The target is the flagellar protein FlaF from Cohaesibacter, possibly just one domain of it.

Target sequence: MYNQSAAKAYQQAGNIGGSPREKEAAMFLKAAAFLQRAKAETSTREDWDHALSFNRNVWTFIVGELMDDNHEMPAEIRQNIVNLGIFTFNQTLRIIGEPRSTGVDALININRSIAEGLRGKT

Starting nanobody, numbered sequentially along the chain: QVQLQESGGGLVQAGGSLRLSCTASGRTLVILKAGWFRQAPGKEREFVATVGLLGDSTDYADSVKGRFTISRDNAKNTVYLQMNSLKPEDTAVYYCAADIPNFDSGGVEYDYWGQGTQVTVSS

The predicted pose of the binder on its target:
């Protein structure tokens, strides 16, 4: 119940300020935006590398935080997010070995889904 | 290889209840978002309800608010639709749809669909 109360409080704060959950959501949305731009035909190899690296850094940070048993999220939800992080790391390796825009789309979709959940809105 | 299978449909009298289930099978990692849609004879498929990754991000069509409840059990990769106070106008084929990570697909909100289950509400 305490985790639902914290999530609800963050949801009620919405986009008013830079709450921790809102800042985390913005981080995922920024990673998604970099990945989206890297798909453009005009993007450079540098744009591509930056987007993948930024996204990996975001997920490395988040997974590190969620490995702490004292984290406010319920254990089941934390495990789901960690599993998505593992998928993200594996997908990044596959993209590097066989670049495809559809592989990047999966990463974008995951990041947007996490951001939506962190904000507590549908 | 991911497949969605609905169950729990059937014939029920008006005012009754049904619980639909949708189980994801195959190599299902995480359901990012799941939803229920329905299609009555001669009508287009319409949105009924969705539930997000964290389980507390739900949305409902106006016609079912207060009567239907969507939920999920992540351990079983199962999504539920509890339908109460059923009306004849709820008669339709109900479809489960999900957004599940896949290496070869992306950017599609609902990339997996079940075959549908018939719900018939008699007056």
């Amino acid at each position: 119940m305490y985790n639902q109360s914290a999530a609800k409080a963050y949801q009620q704060a919405g986009n008013i300020g830079g709450s921790p959950r809102e800042k985390e959501a913005a981080m995922f949305l920024k990673a998604a935006a970099f990945l989206q731009r890297a798909k453009a035909e005009t993007s450079t190899r540098e744009d591509w590398d930056h987007a993948l690296s930024f996204n990996r850094n975001v997920w490395t940070f988040i997974v590190g935080e969620l490995m702490d048993d004292n984290h406010e999220m319920p254990a089941e939800i934390r495990q789901n997010i960690v599993n998505l992080g593992i998928f993200t790391f594996n997908q990044t390796l596959r993209i590097i070995g066989e670049p495809r825009s559809t592989g990047v789309d999966a990463l974008i979709n995951i990041n947007r889904s996490i951001a939506e959940g962190l904000r507590g809105k549908t | 290889q991911v497949q969605l299978q609905e169950s729990g449909g059937g014939l029920v009298q008006a005012g009754g209840s049904l619980r639909l289930s949708c189980t994801a099978s195959g190599r299902t990692l995480v359901i990012l978002k799941a939803g229920w849609f329905r299609q009555a004879p001669g009508k287009e498929r319409e949105f009924v309800a969705t539930v997000g990754l964290l389980g507390d991000s739900t949305d409902y069509a106006d016609s079912v608010k207060g009567r239907f409840t969507i939920s999920r059990d992540n351990a079983k990769n199962t999504v539920y639709l509890q339908m109460n106070s059923l009306k004849p106008e709820d008669t339709a084929v109900y479809y489960c749809a999900a957004d599940i990570p896949n290496f070869d697909s992306g950017g599609v909100e609902y990339d997996y669909w079940g075959q549908g289950t018939q719900v018939t509400v008699s007056s």

Every structure and binding effect described here is computed, and none has been measured.

## Design 1: Leu53Asp + Leu54Ile

With Leu53Asp + Leu54Ile present, the binder's hold is predicted to loosen. In the starting design, our first reference, these CDR2 leucines cover target Leu84, Ile114 and Gly117. The variant has no reliable placement. Putting a carboxylate on that nonpolar surface is a likely cost, though Ile54 may contribute.

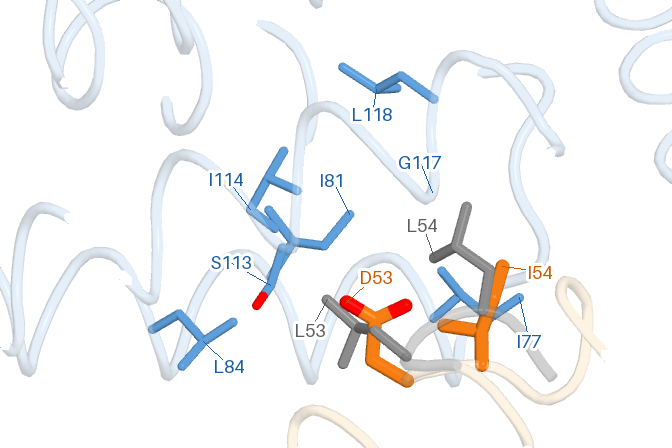
Leu53Asp + Leu54Ile near target Leu84, Ile114 and Gly117, with old side chains gray, new ones orange and target residues blue. Only one of the repeated predictions is pictured each time, with dashes for its possible hydrogen bonds; some don't hold up in repeat predictions, and the text doesn't count them.

## Design 2: Thr58Asn + Asp99Phe

Next is Thr58Asn + Asp99Phe, which is predicted to bind more weakly than the reference. Thr58 in CDR2 has no consistent contact, while Asp99 in CDR3 hydrogen-bonds to target Asn109. A phenyl ring cannot replace that bond, which may be why no dependable complex emerges.

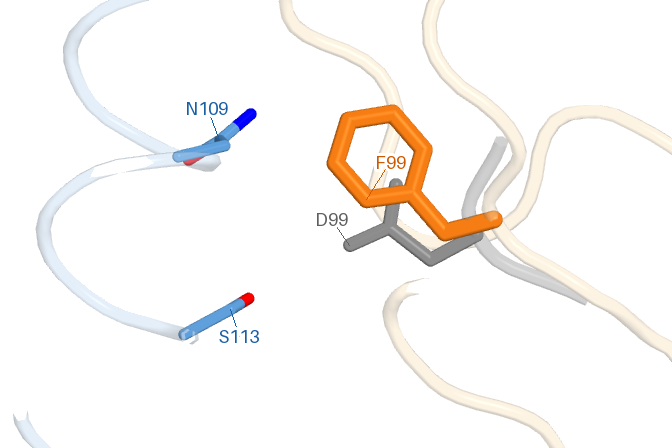
Asp99Phe beside target Asn109 and Ser113.

## Design 3: Asp56Gly

Bearing Asp56Gly, the binder is expected to bind more strongly. Asp56 in CDR2 has no regular partner, and the glycine only grazes target Gly120 and Lys121. Elsewhere, framework Asp73 no longer sits near the like charge of target Glu76. Less repulsion or a more accommodating loop could explain the gain. This becomes the reference.

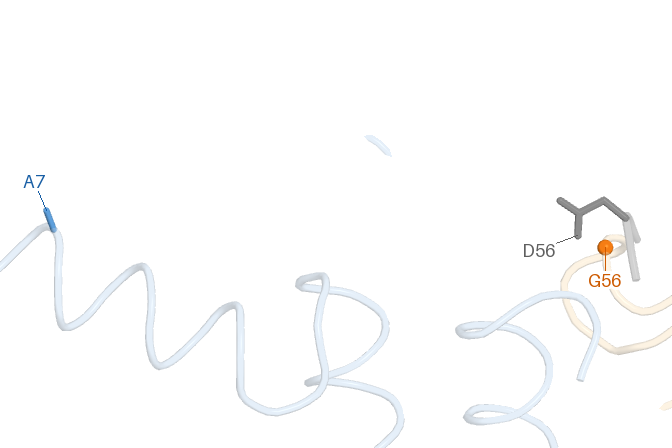
Asp56Gly, with target Ala7 also drawn.

## Design 4: Phe103Leu

Phe103Leu weakens predicted affinity. Phe103 in CDR3 lies against target Phe87, Asn90, Gln91 and Arg94, and its backbone hydrogen-bonds to Gln91. With leucine, the binder has no convincing position. Leucine is also hydrophobic, so the site probably cares about shape as well.

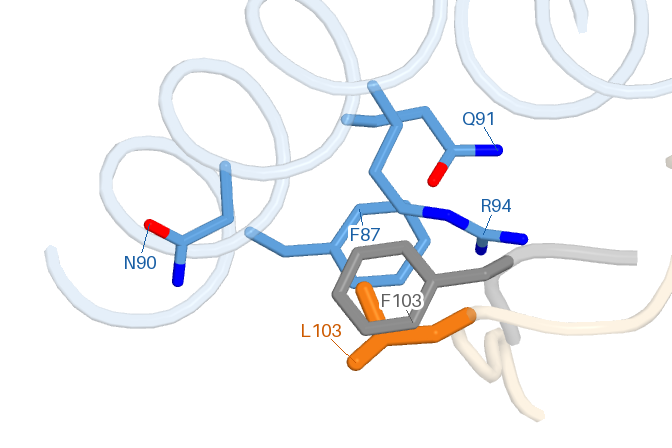
Phe103Leu with target Phe87, Asn90, Gln91 and Arg94.

## Design 5: Thr28Asn

After Thr28Asn, computed affinity is higher. Thr28 in CDR1 makes no lasting contact, whereas the asparagine brushes target Asn83, and binder Leu53 picks up target Ser113. A polar amide suits an edge position beside another amide, but such light contact only partly explains the result. Asn28 joins the reference.

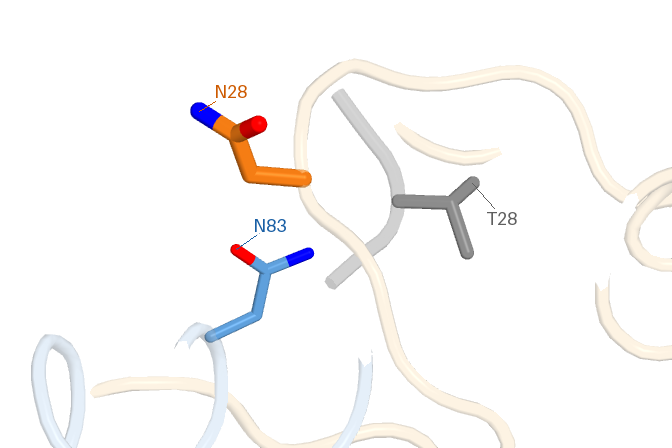
Thr28Asn beside target Asn83.

## Design 6: Leu32Phe + Leu53Ile

With Leu32Phe + Leu53Ile in place, the modelled hold loosens sharply. Leu32 in CDR1 fits against target Leu84, Ile110 and Ser113, with binder Leu53 alongside on target Ser113 and Ile114. The variant cannot be docked with confidence. A bulkier ring or a β-branched side chain could each spoil a close fit on these helices.

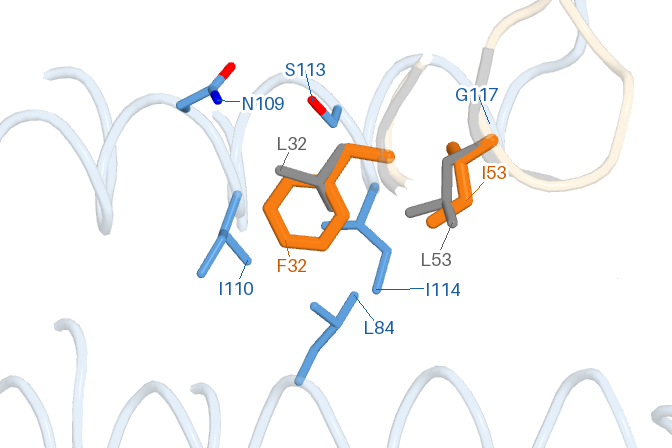
Leu32Phe + Leu53Ile among target Leu84, Ile110, Ser113 and Ile114.

## Design 7: Asp99Asn

The Asp99Asn variant is predicted to bind far more weakly than the reference. Asp99 hydrogen-bonds to target Asn109, and the mutant has no trustworthy pose to compare. Asparagine is about the same size and can still hydrogen-bond, so the contacts don't explain a loss this large.

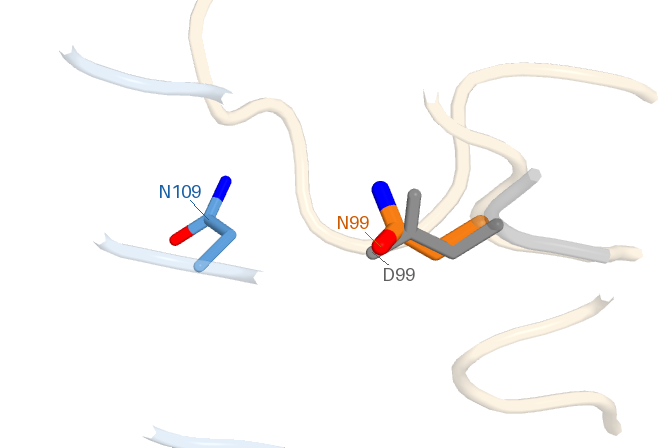
Asp99Asn beside target Asn109.

## Design 8: Val30Leu + Ser57Gly

Carrying Val30Leu + Ser57Gly, the binder is expected to bind less strongly. Val30 in CDR1 rests on target Asn80 and Leu84, while the longer leucine reaches Leu84, Phe87 and Ile110. In CDR2, glycine gives up Ser57's hydrogen bond to target Glu116.

The binder also shifts, losing its hydrogen bonds to target Asn109 and Gln91 and bringing its Asp73 back near target Glu76. Those costs seem to outweigh the new packing.

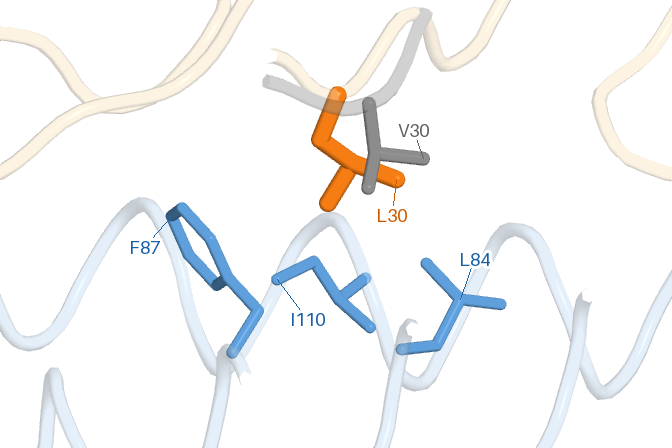
Val30Leu with target Leu84, Phe87 and Ile110.

## Design 9: Ser57Asn + Phe103Pro

Ser57Asn + Phe103Pro improves predicted affinity. Where Ser57 bonds to target Glu116, Asn57 hydrogen-bonds to the backbone of both Glu116 and Lys121 and leans on Lys121. Pro103 covers less than phenylalanine, but keeps target Phe87, Arg94 and the backbone bond to Gln91.

The amide may anchor CDR2 while proline stiffens CDR3, though this design cannot divide the credit. Both enter the reference.

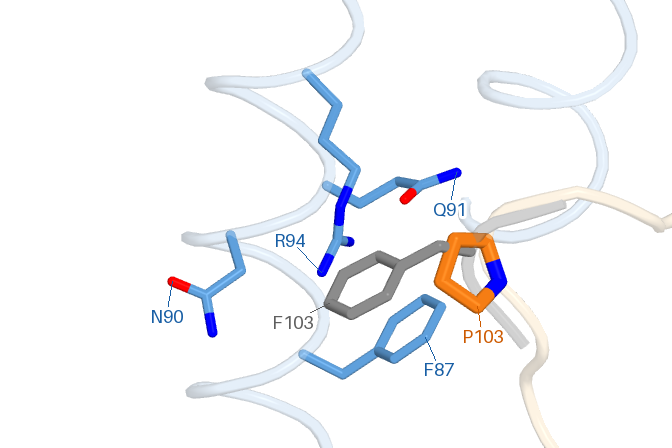
Phe103Pro with target Phe87, Asn90, Gln91 and Arg94.

## Design 10: Asn57Ser + Pro103Leu

After Asn57Ser + Pro103Leu, computed affinity is much lower. Serine bonds to target Glu116 but lacks asparagine's backbone bonds and Lys121 contact. Leu103 keeps target Phe87 and the Gln91 bond, while its neighbour Asp104 gains a salt bridge to target Arg94. That bridge apparently cannot make up for losing the amide and the proline ring.

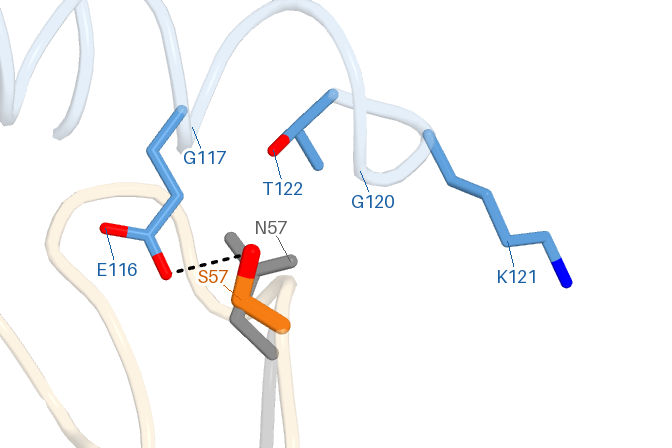
Asn57Ser near target Glu116, Gly117 and Lys121.

## Design 11: Leu54Tyr + Asn57Asp

Given Leu54Tyr + Asn57Asp, the hold is predicted to loosen. Tyrosine extends Leu54's contact with target Gly117 and Leu118 out to Ile77 and Ile81. Asp57, however, loses the backbone bonds and only skims target Gly117 and Thr122, and binder Asp73 again approaches target Glu76.

Aspartate cannot donate a hydrogen bond to a backbone carbonyl, which may cancel any benefit from the ring. Tyrosine's hydroxyl could also be a cost.

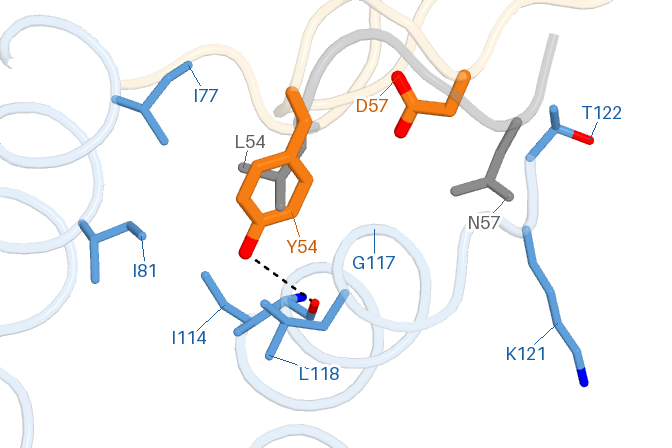
Leu54Tyr + Asn57Asp with target Ile77, Ile81, Gly117, Leu118 and Lys121.

## Design 12: Pro103Leu

Tested alone, Pro103Leu is predicted to bind more weakly than the reference. Leucine keeps target Arg94 but leaves Phe87 and Gln91, its backbone bonding to target Thr102 and Gly103 instead. The binder moves, and its Val30 and Leu32 lose target Asn80 and Leu84, respectively.

Proline thus seems to help keep the binder in register. The drop is smaller than in design 10, suggesting that Asn57 matters too.

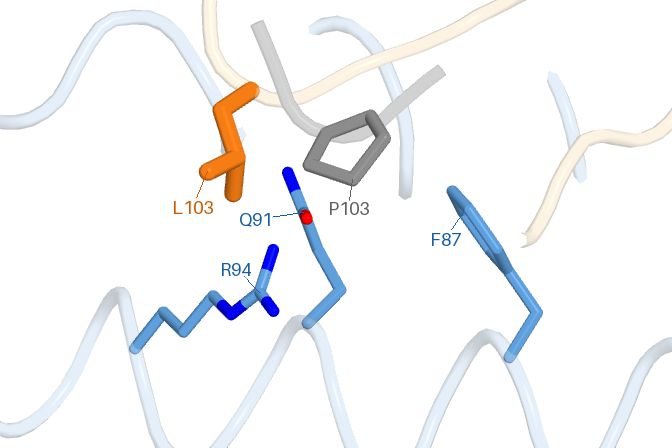
Pro103Leu with target Phe87, Gln91 and Arg94.

## Design 13: Val30Met

With the Val30Met substitution, the binder is expected to bind far less strongly. Methionine touches the same target residues as valine, Asn80 and Leu84, while binder Asn57 trades packing on target Lys121 for a bond to Glu116. These small changes hardly explain the drop. Possibly a long, flexible side chain fits this spot poorly.

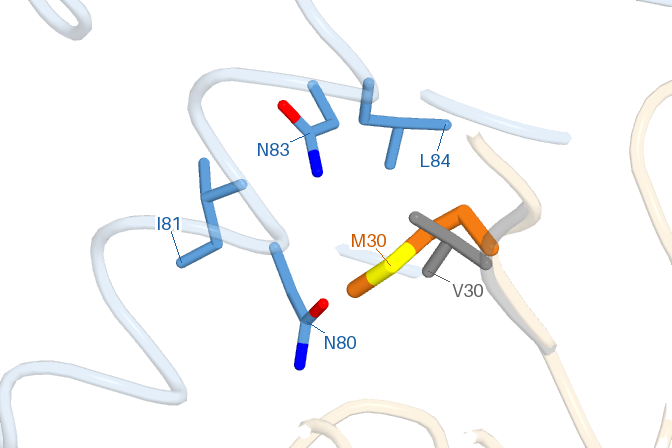
Val30Met against target Asn80 and Leu84.

## Design 14: Leu54Phe + Asp99Asn

Leu54Phe + Asp99Asn raises predicted affinity. Phe54 adds target Ile77 and Ile81 to leucine's Gly117 and Leu118, covering the same hydrophobic patch as tyrosine without a hydroxyl. Asn99 keeps the hydrogen bond to target Asn109, while binder Asn57 stops leaning on target Lys121.

The ring is a tempting explanation, since Asp99Asn alone fares badly in design 7, but the background has changed and Phe54 is never tested alone. Both mutations go into the reference.

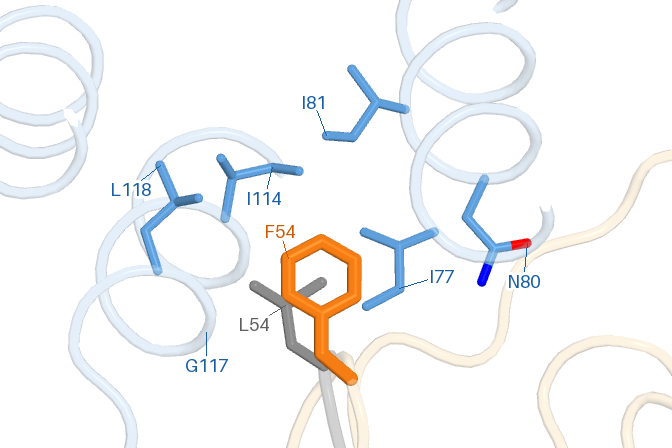
Leu54Phe with target Ile77, Ile81, Gly117 and Leu118.

## Design 15: Asn28Val + Gly106Pro

After Asn28Val + Gly106Pro, modelled affinity is far lower. Valine loses Asn28's light touch on target Asn83. In CDR3, Gly106 grazes target Asp105 and Ala106, and proline only Asp105. Binder Leu29 and Ser105 even gain packing, so contacts say little here. Proline may strain a backbone that needs glycine's freedom, or the polar residue at 28 may be missed.

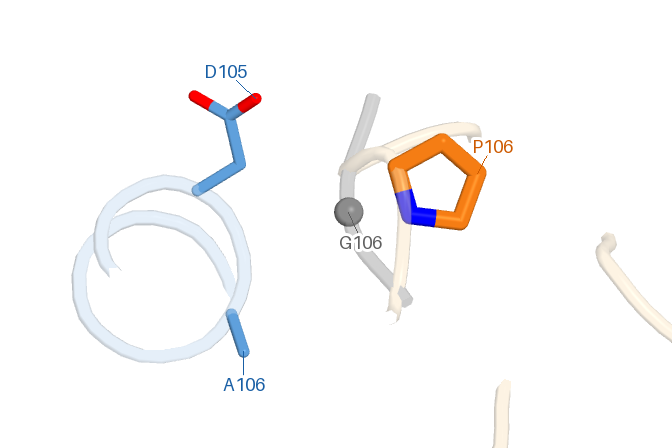
Gly106Pro near target Asp105 and Ala106.

## Design 16: Pro101Val + Pro103Leu

With Pro101Val + Pro103Leu present, the predicted hold loosens greatly. Val101 still meets target Phe87 and Ile110, as proline does, but Leu103 moves to target Asn83 and Phe87, giving up Arg94 and its Gln91 bond. In the shifted complex, binder Asn99 loses target Asn109 and binder Asp73 nears target Glu76. Removing both prolines plausibly lets CDR3 lose its shape.

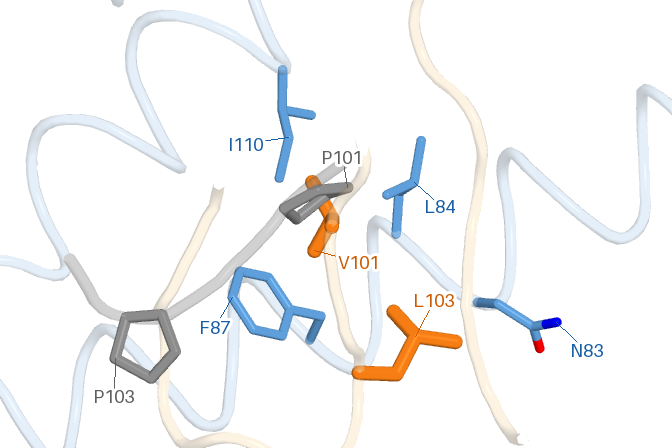
Pro101Val + Pro103Leu with target Asn83, Leu84, Phe87 and Ile110.

## Design 17: Phe54Leu + Pro103Phe

The Phe54Leu + Pro103Phe variant is computed to bind far more weakly than the reference. It removes both the ring covering target Ile77, Ile81, Gly117 and Leu118 and the proline on target Phe87 and Arg94, and no reliable complex results. As in design 7, Asn99 is now combined with Leu54 and Phe103, so it may be tolerated only when Phe54 or Pro103 supports the interface.

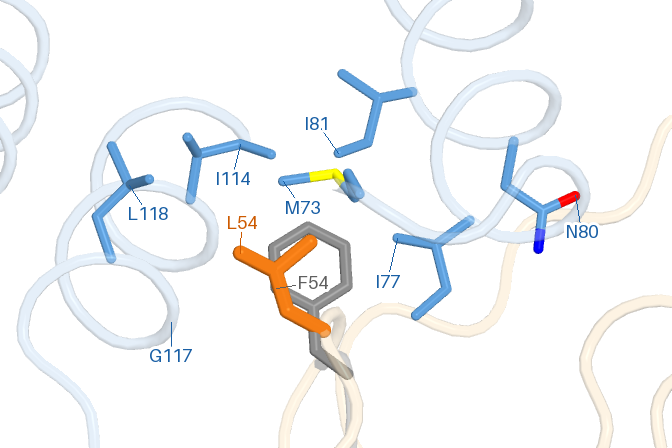
Phe54Leu with target Ile77, Ile81, Gly117 and Leu118.

## Design 18: Leu32Met

Bearing Leu32Met, the binder is expected to bind much less strongly. Methionine keeps target Leu84 and Ile110 but misses Ser113, and binder Asn57 loses its bond to the backbone of target Glu116. Leucine's forked end probably fills this site in a way that an unbranched chain cannot.

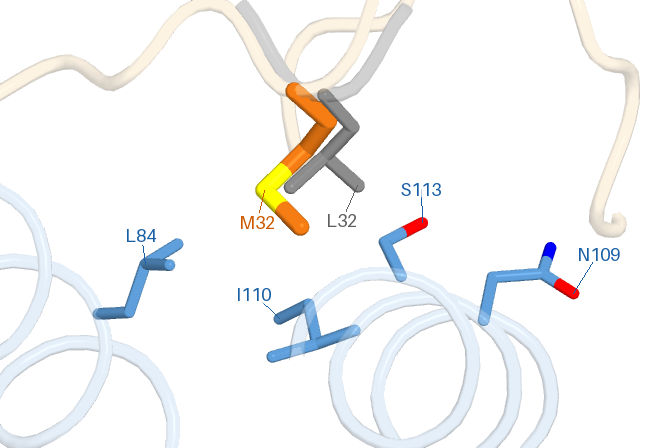
Leu32Met among target Leu84, Ile110 and Ser113.

## What FlaF wants from a binder

The best design overall is design 14, which carries Thr28Asn + Leu54Phe + Asp56Gly + Ser57Asn + Asp99Asn + Phe103Pro. It has a confidently modelled interface and is predicted to bind far better than the start.

Its sequence: QVQLQESGGGLVQAGGSLRLSCTASGRNLVILKAGWFRQAPGKEREFVATVGLFGGNTDYADSVKGRFTISRDNAKNTVYLQMNSLKPEDTAVYYCAANIPNPDSGGVEYDYWGQGTQVTVSS

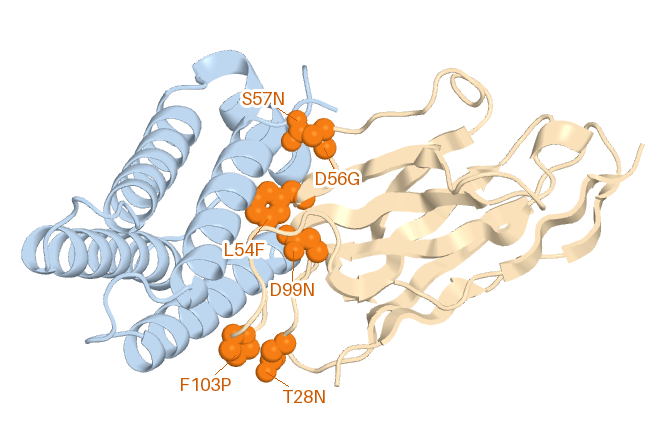
The whole final complex, with the target pale blue, the binder pale orange and side chains that differ from the start as orange spheres.

The predictions favor closely fitted hydrophobic side chains on FlaF's helices. That means compact Val30 on target Asn80 and Leu84, Leu32 on target Leu84, Ile110 and Ser113, and Leu53 on target Ser113 and Ile114. There is room for a ring at binder position 54, where phenylalanine spans target Ile77, Ile81, Gly117 and Leu118. In CDR3, they favor Pro101 and Pro103 around target Phe87, with the backbone at 103 bonded to target Gln91.

Around this core, they favor small polar residues: Asn57 for the backbone of target Glu116, and a hydrogen-bonding partner at 99 for target Asn109, with asparagine there depending on context. Asn28 and Gly56 suit the edges.

The predictions argue against methionine at binder positions 30 or 32 and leucine at 103. Aspartate at 53 or 57, phenylalanine at 32 or 99 and proline at 106 are also suspect, though each is tested only in a pair. Be wary, too, of changes that bring binder Asp73 near target Glu76, or that add packing at the expense of the anchoring hydrogen bonds.